# Tuning a nanobody against an archaeal phosphoesterase domain

The starting design is a 113-residue nanobody with no settled place on its target, an archaeal calcineurin-like phosphoesterase domain-containing protein. All structures and outcomes here are computed predictions, untested at the bench.

Target sequence: MEEIEVENSIFFTRYGAAYLEDISAVVVSDIHLGYEDVLAMNGIFIPRVQSQMIYDTVDLIIKRYKPDKFIIDGDLKHEFSRNTPQEWDDVYELLERIGKKSEPIVVKGNHDNYVANIASKLNLRTYDIYKEGRYTFHHGHKTFGWDEFAIIGNEHPAVGLRDSVDSVLKLHCFLYFKKERLIVLPAMSIYAGGSDILKNDISSPVLKKVELNEGRVYGLWDAYGTIDLGTVGGLL

Starting nanobody: DVQLQASGGGSVQAGGSLRLSCVASQNISDFSNLGWYRQVPGSQRERVALILLEKTFYAGSVEGRFTISRDNAKNSIYLQMNNLKPEDSAVYYCRAFRSGDYWGQGTQVTVSS

A model of the two together, with the target as the first chain:
Amino acid sequence: MEEIEVENSIFFTRYGAAYLEDISAVVVSDIHLGYEDVLAMNGIFIPRVQSQMIYDTVDLIIKRYKPDKFIIDGDLKHEFSRNTPQEWDDVYELLERIGKKSEPIVVKGNHDNYVANIASKLNLRTYDIYKEGRYTFHHGHKTFGWDEFAIIGNEHPAVGLRDSVDSVLKLHCFLYFKKERLIVLPAMSIYAGGSDILKNDISSPVLKKVELNEGRVYGLWDAYGTIDLGTVGGLL
Amino acid sequence: DVQLQASGGGSVQAGGSLRLSCVASQNISDFSNLGWYRQVPGSQRERVALILLEKTFYAGSVEGRFTISRDNAKNSIYLQMNNLKPEDSAVYYCRAFRSGDYWGQGTQVTVSS
Repeated sequence: MEEIEVENSIFFTRYGAAYLEDISAVVVSDIHLGYEDVLAMNGIFIPRVQSQMIYDTVDLIIKRYKPDKFIIDGDLKHEFSRNTPQEWDDVYELLERIGKKSEPIVVKGNHDNYVANIASKLNLRTYDIYKEGRYTFHHGHKTFGWDEFAIIGNEHPAVGLRDSVDSVLKLHCFLYFKKERLIVLPAMSIYAGGSDILKNDISSPVLKKVELNEGRVYGLWDAYGTIDLGTVGGLL
Repeated sequence: DVQLQASGGGSVQAGGSLRLSCVASQNISDFSNLGWYRQVPGSQRERVALILLEKTFYAGSVEGRFTISRDNAKNSIYLQMNNLKPEDSAVYYCRAFRSGDYWGQGTQVTVSS
């Protein structure tokens, strides 16, 4: 499936973005640009491939959904303590690329202390919380209130399934808590390992207040796209 | 609504085999998520085997001994259980998922040492 409509005008896409048709927006989380540069500062040298992969994915999202707004719901950059040269260039390029076709909206996460400097160079605001239409956007690293729908990241949800040859398939996923009207985005970073929700490894303070077993799981599986896996409880 | 009827449980000595069957009241060919679960009194229900799309997944405790399968022409889900151990004793439930969860009534498996 390229996408699944989980509520009226709310689609979970195979790109790890939610498409919010009623406000003409897409939302992503946990991009963590600059990760390779952080590894290089610690003596670990890997190819710098994430930024180009993210740019390509963002281009595909914009081409397919043509959103008026492109919302980044926290943790756009990886490094907490400063902007590295890679982070500055990569974040600037991403926001500029989005801005050619869509309005970038930056919600700050717990890793985004310096992203405001880059955003200001592009005349963009950053938000601690962003509200539009039915939706409240927050990264989810702190508790917050909402009226209709909340959309968060931070948790990097995943599910692990063991196959017949003792290997483990780990799928990044969306979570949807229908009672609370709470949506949890998968991490967009290619380096995020994900928190296996079937092992109850939940760290977000927002998620500690919901019944995890009632959460609906939408897995991202390269060969099949977005897959409705049922509830967390049904997968245990 | 889909009704699931589980059968094939019983008593067997360790090392024996059983085959569980689960018959659905309607066509299940478009179900992408089918499984077998088990529960021992006083414990949480645990996933034993899962068909997800065209792939199968197993709990580590049953890997290599149990095989889940489906027969769409018979609207049926099966669990072949070989080399049974006393710790496999439980009530076994079949499950089908399509926008909602559907559970069978359970079938008891008892493995004596």

Residues are numbered sequentially along each chain, without an antibody numbering scheme. Each mutant is built on and compared with the baseline, the best design so far, and its changes carry forward only if it comes out ahead.

## Mutant 1: positions 30, 33 and 55

The nanobody gets glutamate in place of Asp30 and serine in place of Asn33, both in CDR1, plus leucine in place of Lys55 in CDR2. None of the old residues has a reliable partner.

The mutant ranks lower. Its placement is also uncertain, so contacts offer no explanation.

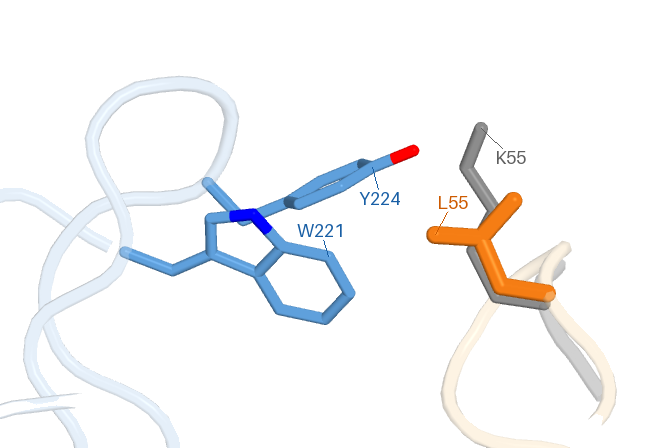
Leucine (orange) in place of the nanobody's Lys55 (gray), with target residues Trp221 and Tyr224 in blue. In every panel, a dashed line is a polar contact in that particular model; the text follows the consensus of the predictions, so the two can differ.

## Mutant 2: position 95

Glycine goes in place of Arg95, a CDR3 residue with no defined contacts in this baseline.

The change is predicted to be harmful. It removes a long, charged side chain and loosens the backbone, but without a dependable model of the complex, the cause stays open.

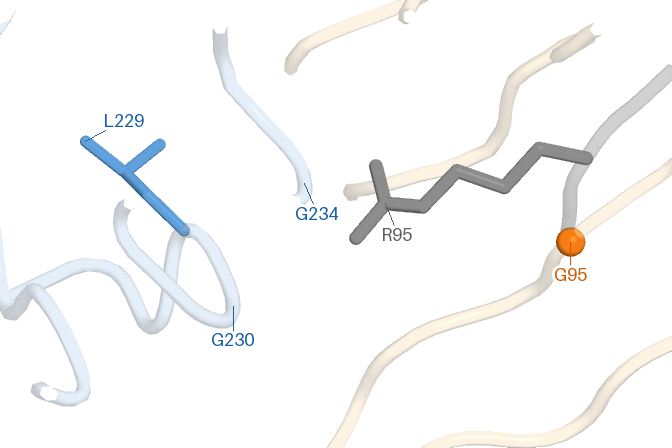
Glycine in place of Arg95, with the target's Leu229, Gly230 and Gly234.

## Mutant 3: positions 57, 58 and 99

CDR2 takes tyrosine in place of Phe57 and leucine in place of Tyr58, while CDR3 takes glutamate in place of Ser99. What the old residues touch is unknown.

This combination comes out behind in the prediction. The nanobody still finds no definite seat, and no single change can be blamed.

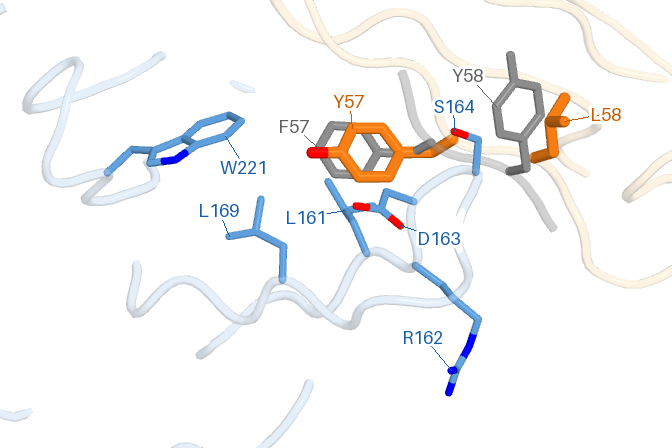
Tyrosine in place of Phe57 and leucine in place of Tyr58, with target residues including Leu161, Arg162 and Leu169.

## Mutant 4: positions 53, 58 and 99

Next come phenylalanine in place of Leu53 and aspartate in place of Tyr58 in CDR2, and glutamine in place of Ser99 in CDR3. Again, the old residues have no established contacts.

The mutant ranks higher and becomes the baseline, and a defined interface appears. Phe53 rests against the target's Trp221, Tyr224 and Ile227, an aromatic and greasy patch that plausibly suits a phenyl ring. Asp58 forms a hydrogen bond with target Arg162, main chain to main chain, and the backbone of Gln99 bonds to target Arg216. Credit belongs to the changes as a group.

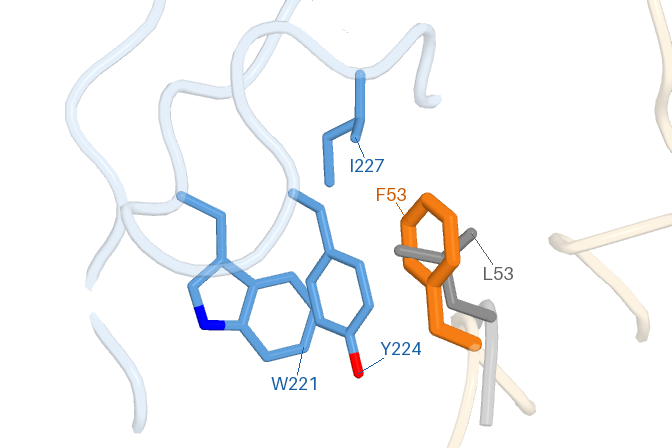
Phenylalanine in place of Leu53, with the target's Trp221, Tyr224 and Ile227.

## Mutant 5: position 33

This mutant has leucine in place of Asn33, a CDR1 residue that only grazes the target's Asp228 and Leu229.

Predicted affinity rises, and the change is kept. Leu33 settles against target Leu229, although the nanobody's Leu50 loses touch with target Leu161. A hydrocarbon side chain is probably a better neighbor for Leu229 than a polar amide.

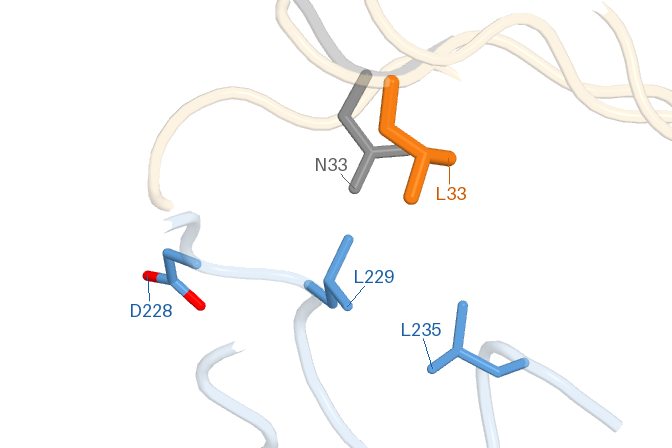
Leucine in place of Asn33, with the target's Asp228, Leu229 and Leu235.

## Mutant 6: positions 55, 57 and 97

The changes are leucine in place of Lys55, methionine in place of Phe57 and lysine in place of Phe97. In the baseline, Lys55 leans on the target's Trp221, Phe57 covers Leu161, Arg162, Asp163 and Leu169, and Phe97 in CDR3 lies along Asp228, Leu229 and Gly230.

Predicted affinity falls sharply, and the nanobody's position becomes uncertain again. Removing both rings while putting a charge near target Leu229 may be too much, though the effects cannot be separated.

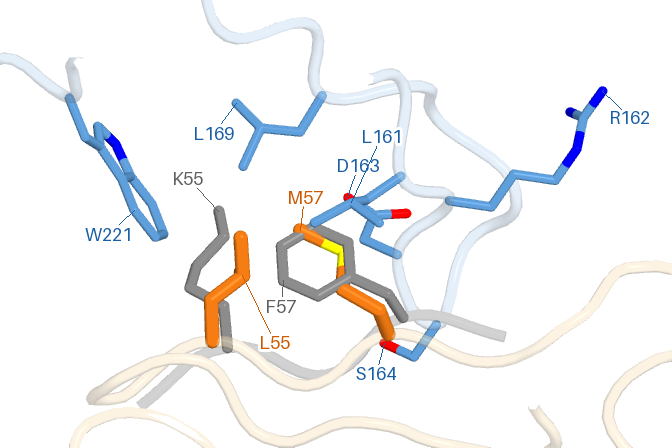
Methionine in place of Phe57 and leucine in place of Lys55, with target residues including Leu161, Leu169 and Trp221.

## Mutant 7: positions 53, 58 and 99

Leucine returns in place of Phe53 and tyrosine in place of Asp58, alongside glycine in place of Gln99. Phe53 sits on the target's Trp221, Tyr224 and Ile227, Asp58 bonds to the backbone of Arg162, and Gln99 now just brushes Arg216.

The mutant ranks lower. Leu53 reaches the same patch, Gly99 skims target Asp228, and Tyr58 keeps the backbone bond while joining the nanobody's Glu63 against target Ser164. The contacts do not readily explain the drop, though leucine may cover the aromatic patch less fully.

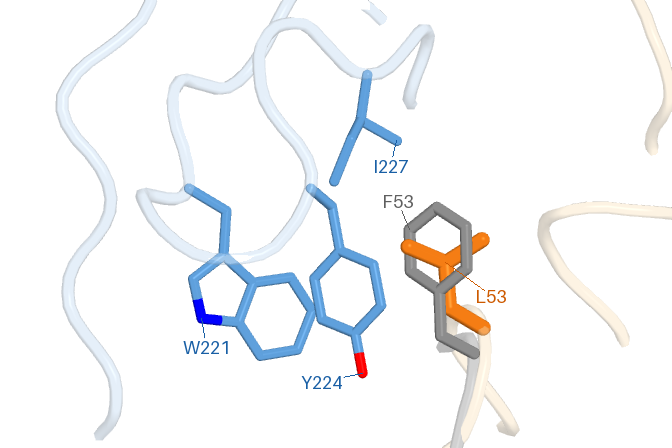
Leucine in place of Phe53, with the target's Trp221, Tyr224 and Ile227.

## Mutant 8: position 57

Valine goes in place of Phe57, whose ring spans the target's Leu161, Arg162, Asp163 and Leu169.

The change is predicted to destabilize the complex. Val57 retains the other partners but loses Leu169, and a new hydrogen bond from the nanobody's Ser32 to the backbone of target Asp228 does not compensate. Being hydrophobic seems insufficient here, as the side chain also needs reach.

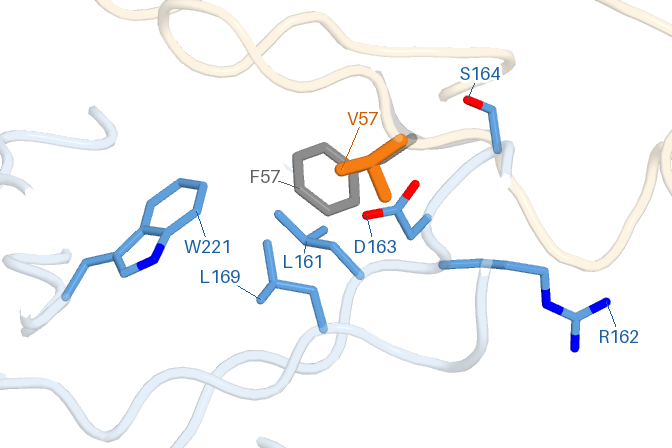
Valine in place of Phe57, with target residues including Leu161, Arg162, Asp163 and Leu169.

## Mutant 9: positions 52, 55 and 57

CDR2 receives methionine in place of Leu52, valine in place of Lys55 and leucine in place of Phe57. Leu52 touches the target's Trp221 and Leu229, Lys55 touches Trp221, and Phe57 extends from Leu161 through Asp163 to Leu169.

This set comes out behind in the prediction. Met52 adds target Leu161 and Val55 holds Trp221, but Leu57 misses Leu169. Elsewhere, the nanobody's Ser32 bonds to the backbone of target Asp228, while its Arg47 loses a main-chain bond to target Leu236. The shorter reach at 57 echoes mutant 8 and may contribute.

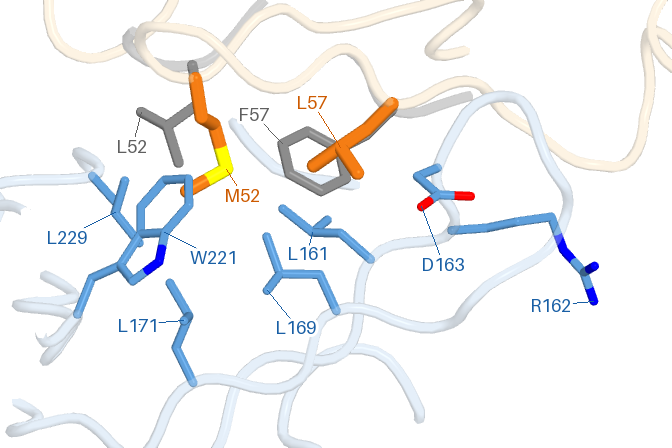
Leucine in place of Phe57 and methionine in place of Leu52, with target residues including Leu161, Leu169, Trp221 and Leu229.

## Mutant 10: position 32

Here CDR1 carries tyrosine in place of Ser32, which makes only glancing contact with the target's Asp228.

The change is predicted to stabilize the complex greatly, giving a new baseline. Tyr32 lies against target Ile227 and Asp228 and hydrogen-bonds to the Asp228 backbone. The nanobody's Leu50 also regains target Leu161, and its Asp58 forms a salt bridge with target Arg162. Serine bonded to that same backbone in mutants 8 and 9, so the ring's added surface likely matters.

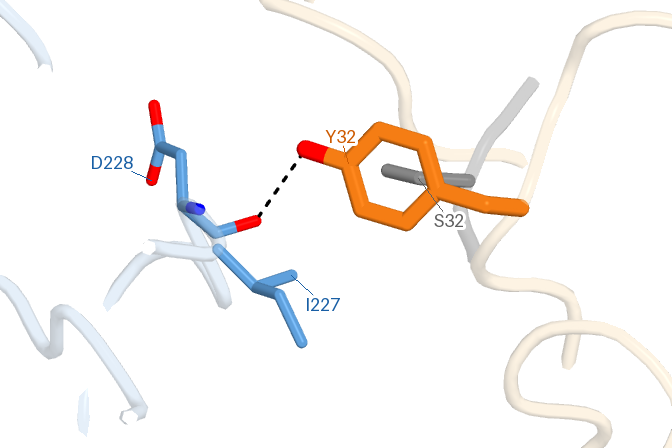
Tyrosine in place of Ser32, with the target's Ile227 and Asp228.

## Mutant 11: position 30

Arginine goes in place of Asp30, a CDR1 residue with no lasting hold on the target.

The charge reversal is predicted to be harmless but brings no gain, so Asp30 stays. Arg30 finds no regular partner either. The nanobody's Asp58 salt bridge and Ala59 backbone bond, both to target Arg162, disappear, which suggests that neither is essential.

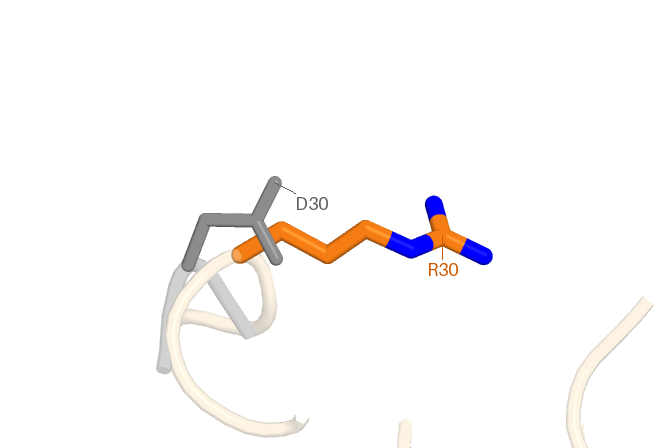
Arginine in place of Asp30, with no target residue close enough to be drawn.

## Mutant 12: position 97

CDR3 gets leucine in place of Phe97, which rests along the target's Asp228, Leu229 and Gly230.

Predicted affinity falls. Leu97 touches only Leu229. The nanobody's Arg95 gains a bond to that residue's backbone, while Asp58 loses its salt bridge. A flat ring probably covers this stretch of target strand better than a smaller, branched side chain.

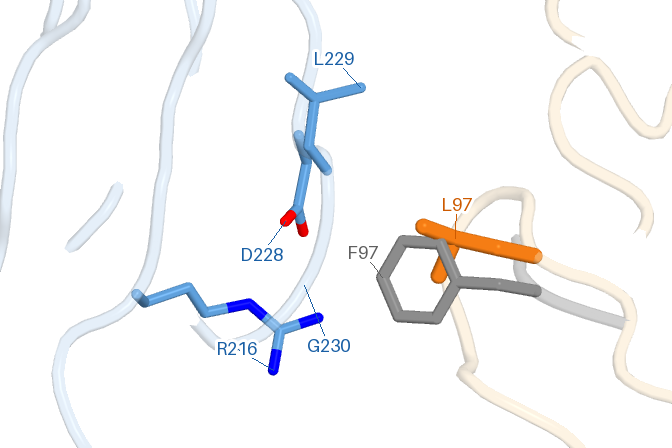
Leucine in place of Phe97, with the target's Arg216, Asp228, Leu229 and Gly230.

## Mutant 13: position 54

This mutant puts tryptophan in place of Glu54, a CDR2 residue in faint contact with the target's Tyr224.

It ranks lower, even though Trp54 hydrogen-bonds to Tyr224. The Asp58 salt bridge and Ala59 bond to target Arg162 vanish, but mutant 11 lost these at no apparent cost. The contacts leave this result unexplained.

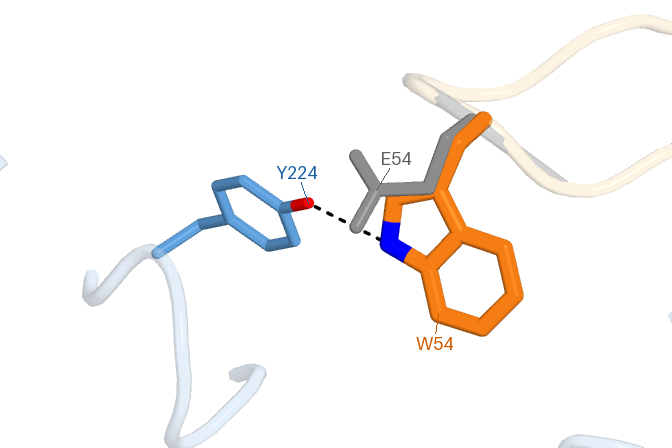
Tryptophan in place of Glu54, with the target's Tyr224.

## Mutant 14: positions 33, 53 and 58

The nanobody takes phenylalanine in place of Leu33, tyrosine in place of Phe53 and leucine in place of Asp58. Leu33 meets the target's Leu229, Phe53 meets Trp221, Tyr224 and Ile227, and Asp58 holds Arg162 by both backbone and charge.

Together, the changes are predicted to be harmful. Phe33 extends to target Leu235 and Tyr53 keeps the same neighbors. Leu58 preserves the backbone bond but cannot form the salt bridge, and Ala59 also releases target Arg162. Crowding at 33, a poorly placed hydroxyl at 53 or the missing charge could each contribute.

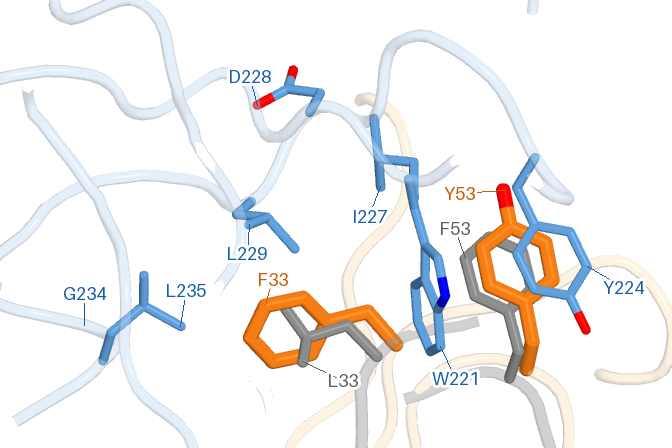
Tyrosine in place of Phe53 and phenylalanine in place of Leu33, with target residues including Trp221, Tyr224, Leu229 and Leu235.

## Mutant 15: positions 32, 53 and 55

This mutant combines aspartate in place of Tyr32, leucine in place of Phe53 and leucine in place of Lys55. Tyr32 engages the target's Ile227 and Asp228, Phe53 sits on Trp221, Tyr224 and Ile227, and Lys55 leans on Trp221.

The complex is predicted to be destabilized. Leu55 keeps its partner, but Asp32 makes no stable contact, Leu53 loses target Ile227, and Leu33 slips off target Leu229. Giving up the tyrosine likely matters, given mutant 10, and the new acid may be repelled by target Asp228.

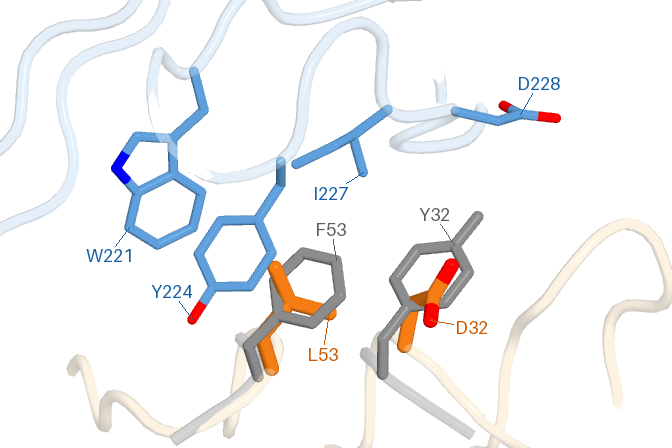
Leucine in place of Phe53 and aspartate in place of Tyr32, with the target's Trp221, Tyr224, Ile227 and Asp228.

## Mutant 16: position 52

Tryptophan goes in place of Leu52, the CDR2 residue that contacts the target's Trp221 and Leu229.

The mutant comes out far behind in the prediction, and the nanobody can no longer be placed reliably. This spot accommodated a flexible methionine in mutant 9, but the bulky, rigid indole probably does not fit.

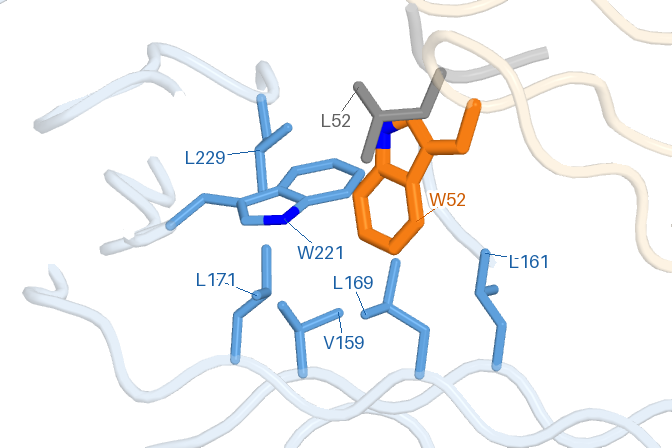
Tryptophan in place of Leu52, with target residues including Leu161, Leu171, Trp221 and Leu229.

## The resulting design

Mutant 10 is the best overall, with Tyr32, Leu33, Phe53, Asp58 and Gln99 as its changes from the start. It ranks far higher than the starting design, and its interface is predicted with confidence.

Final nanobody: DVQLQASGGGSVQAGGSLRLSCVASQNISDFYLLGWYRQVPGSQRERVALILFEKTFDAGSVEGRFTISRDNAKNSIYLQMNNLKPEDSAVYYCRAFRQGDYWGQGTQVTVSS

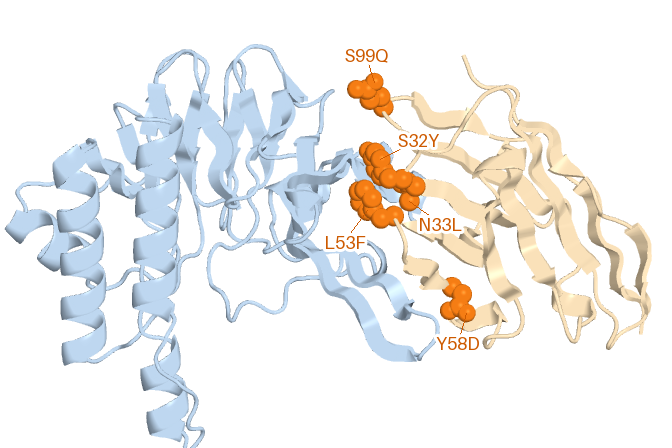
The whole final complex, with the target pale blue, the nanobody pale orange and side chains that differ from the start as orange spheres.

## What this target wants

The predictions favor nonpolar cover over the target's strands, led by aromatic rings. On the nanobody, that means tyrosine at 32 against target Ile227 and Asp228, phenylalanine at 57 reaching Leu169, and phenylalanine at 97 along Asp228 to Gly230. Phenylalanine also looks preferable at 53, on target Trp221, Tyr224 and Ile227, though it is never changed alone. Leucine suits 33 and 52, both beside target Leu229, while Leu50 and Lys55 add contact with target Leu161 and Trp221, respectively.

Polar contacts complete the modelled interface. The nanobody's Asp58 and Ala59 engage target Arg162, although the salt bridge and the Ala59 bond appear dispensable. Its Arg95 and framework residues Tyr37 and Arg47 bond to the target backbone from Gly234 to Leu236.

The predictions argue against trading the rings at 32, 57 and 97 for smaller side chains, and against tryptophan at 54 or, above all, at 52. Reversing the charge at 30 offers nothing. Added bulk is favored where it lays new surface against the target, as at 32, and disfavored where leucine already seems to fill the space.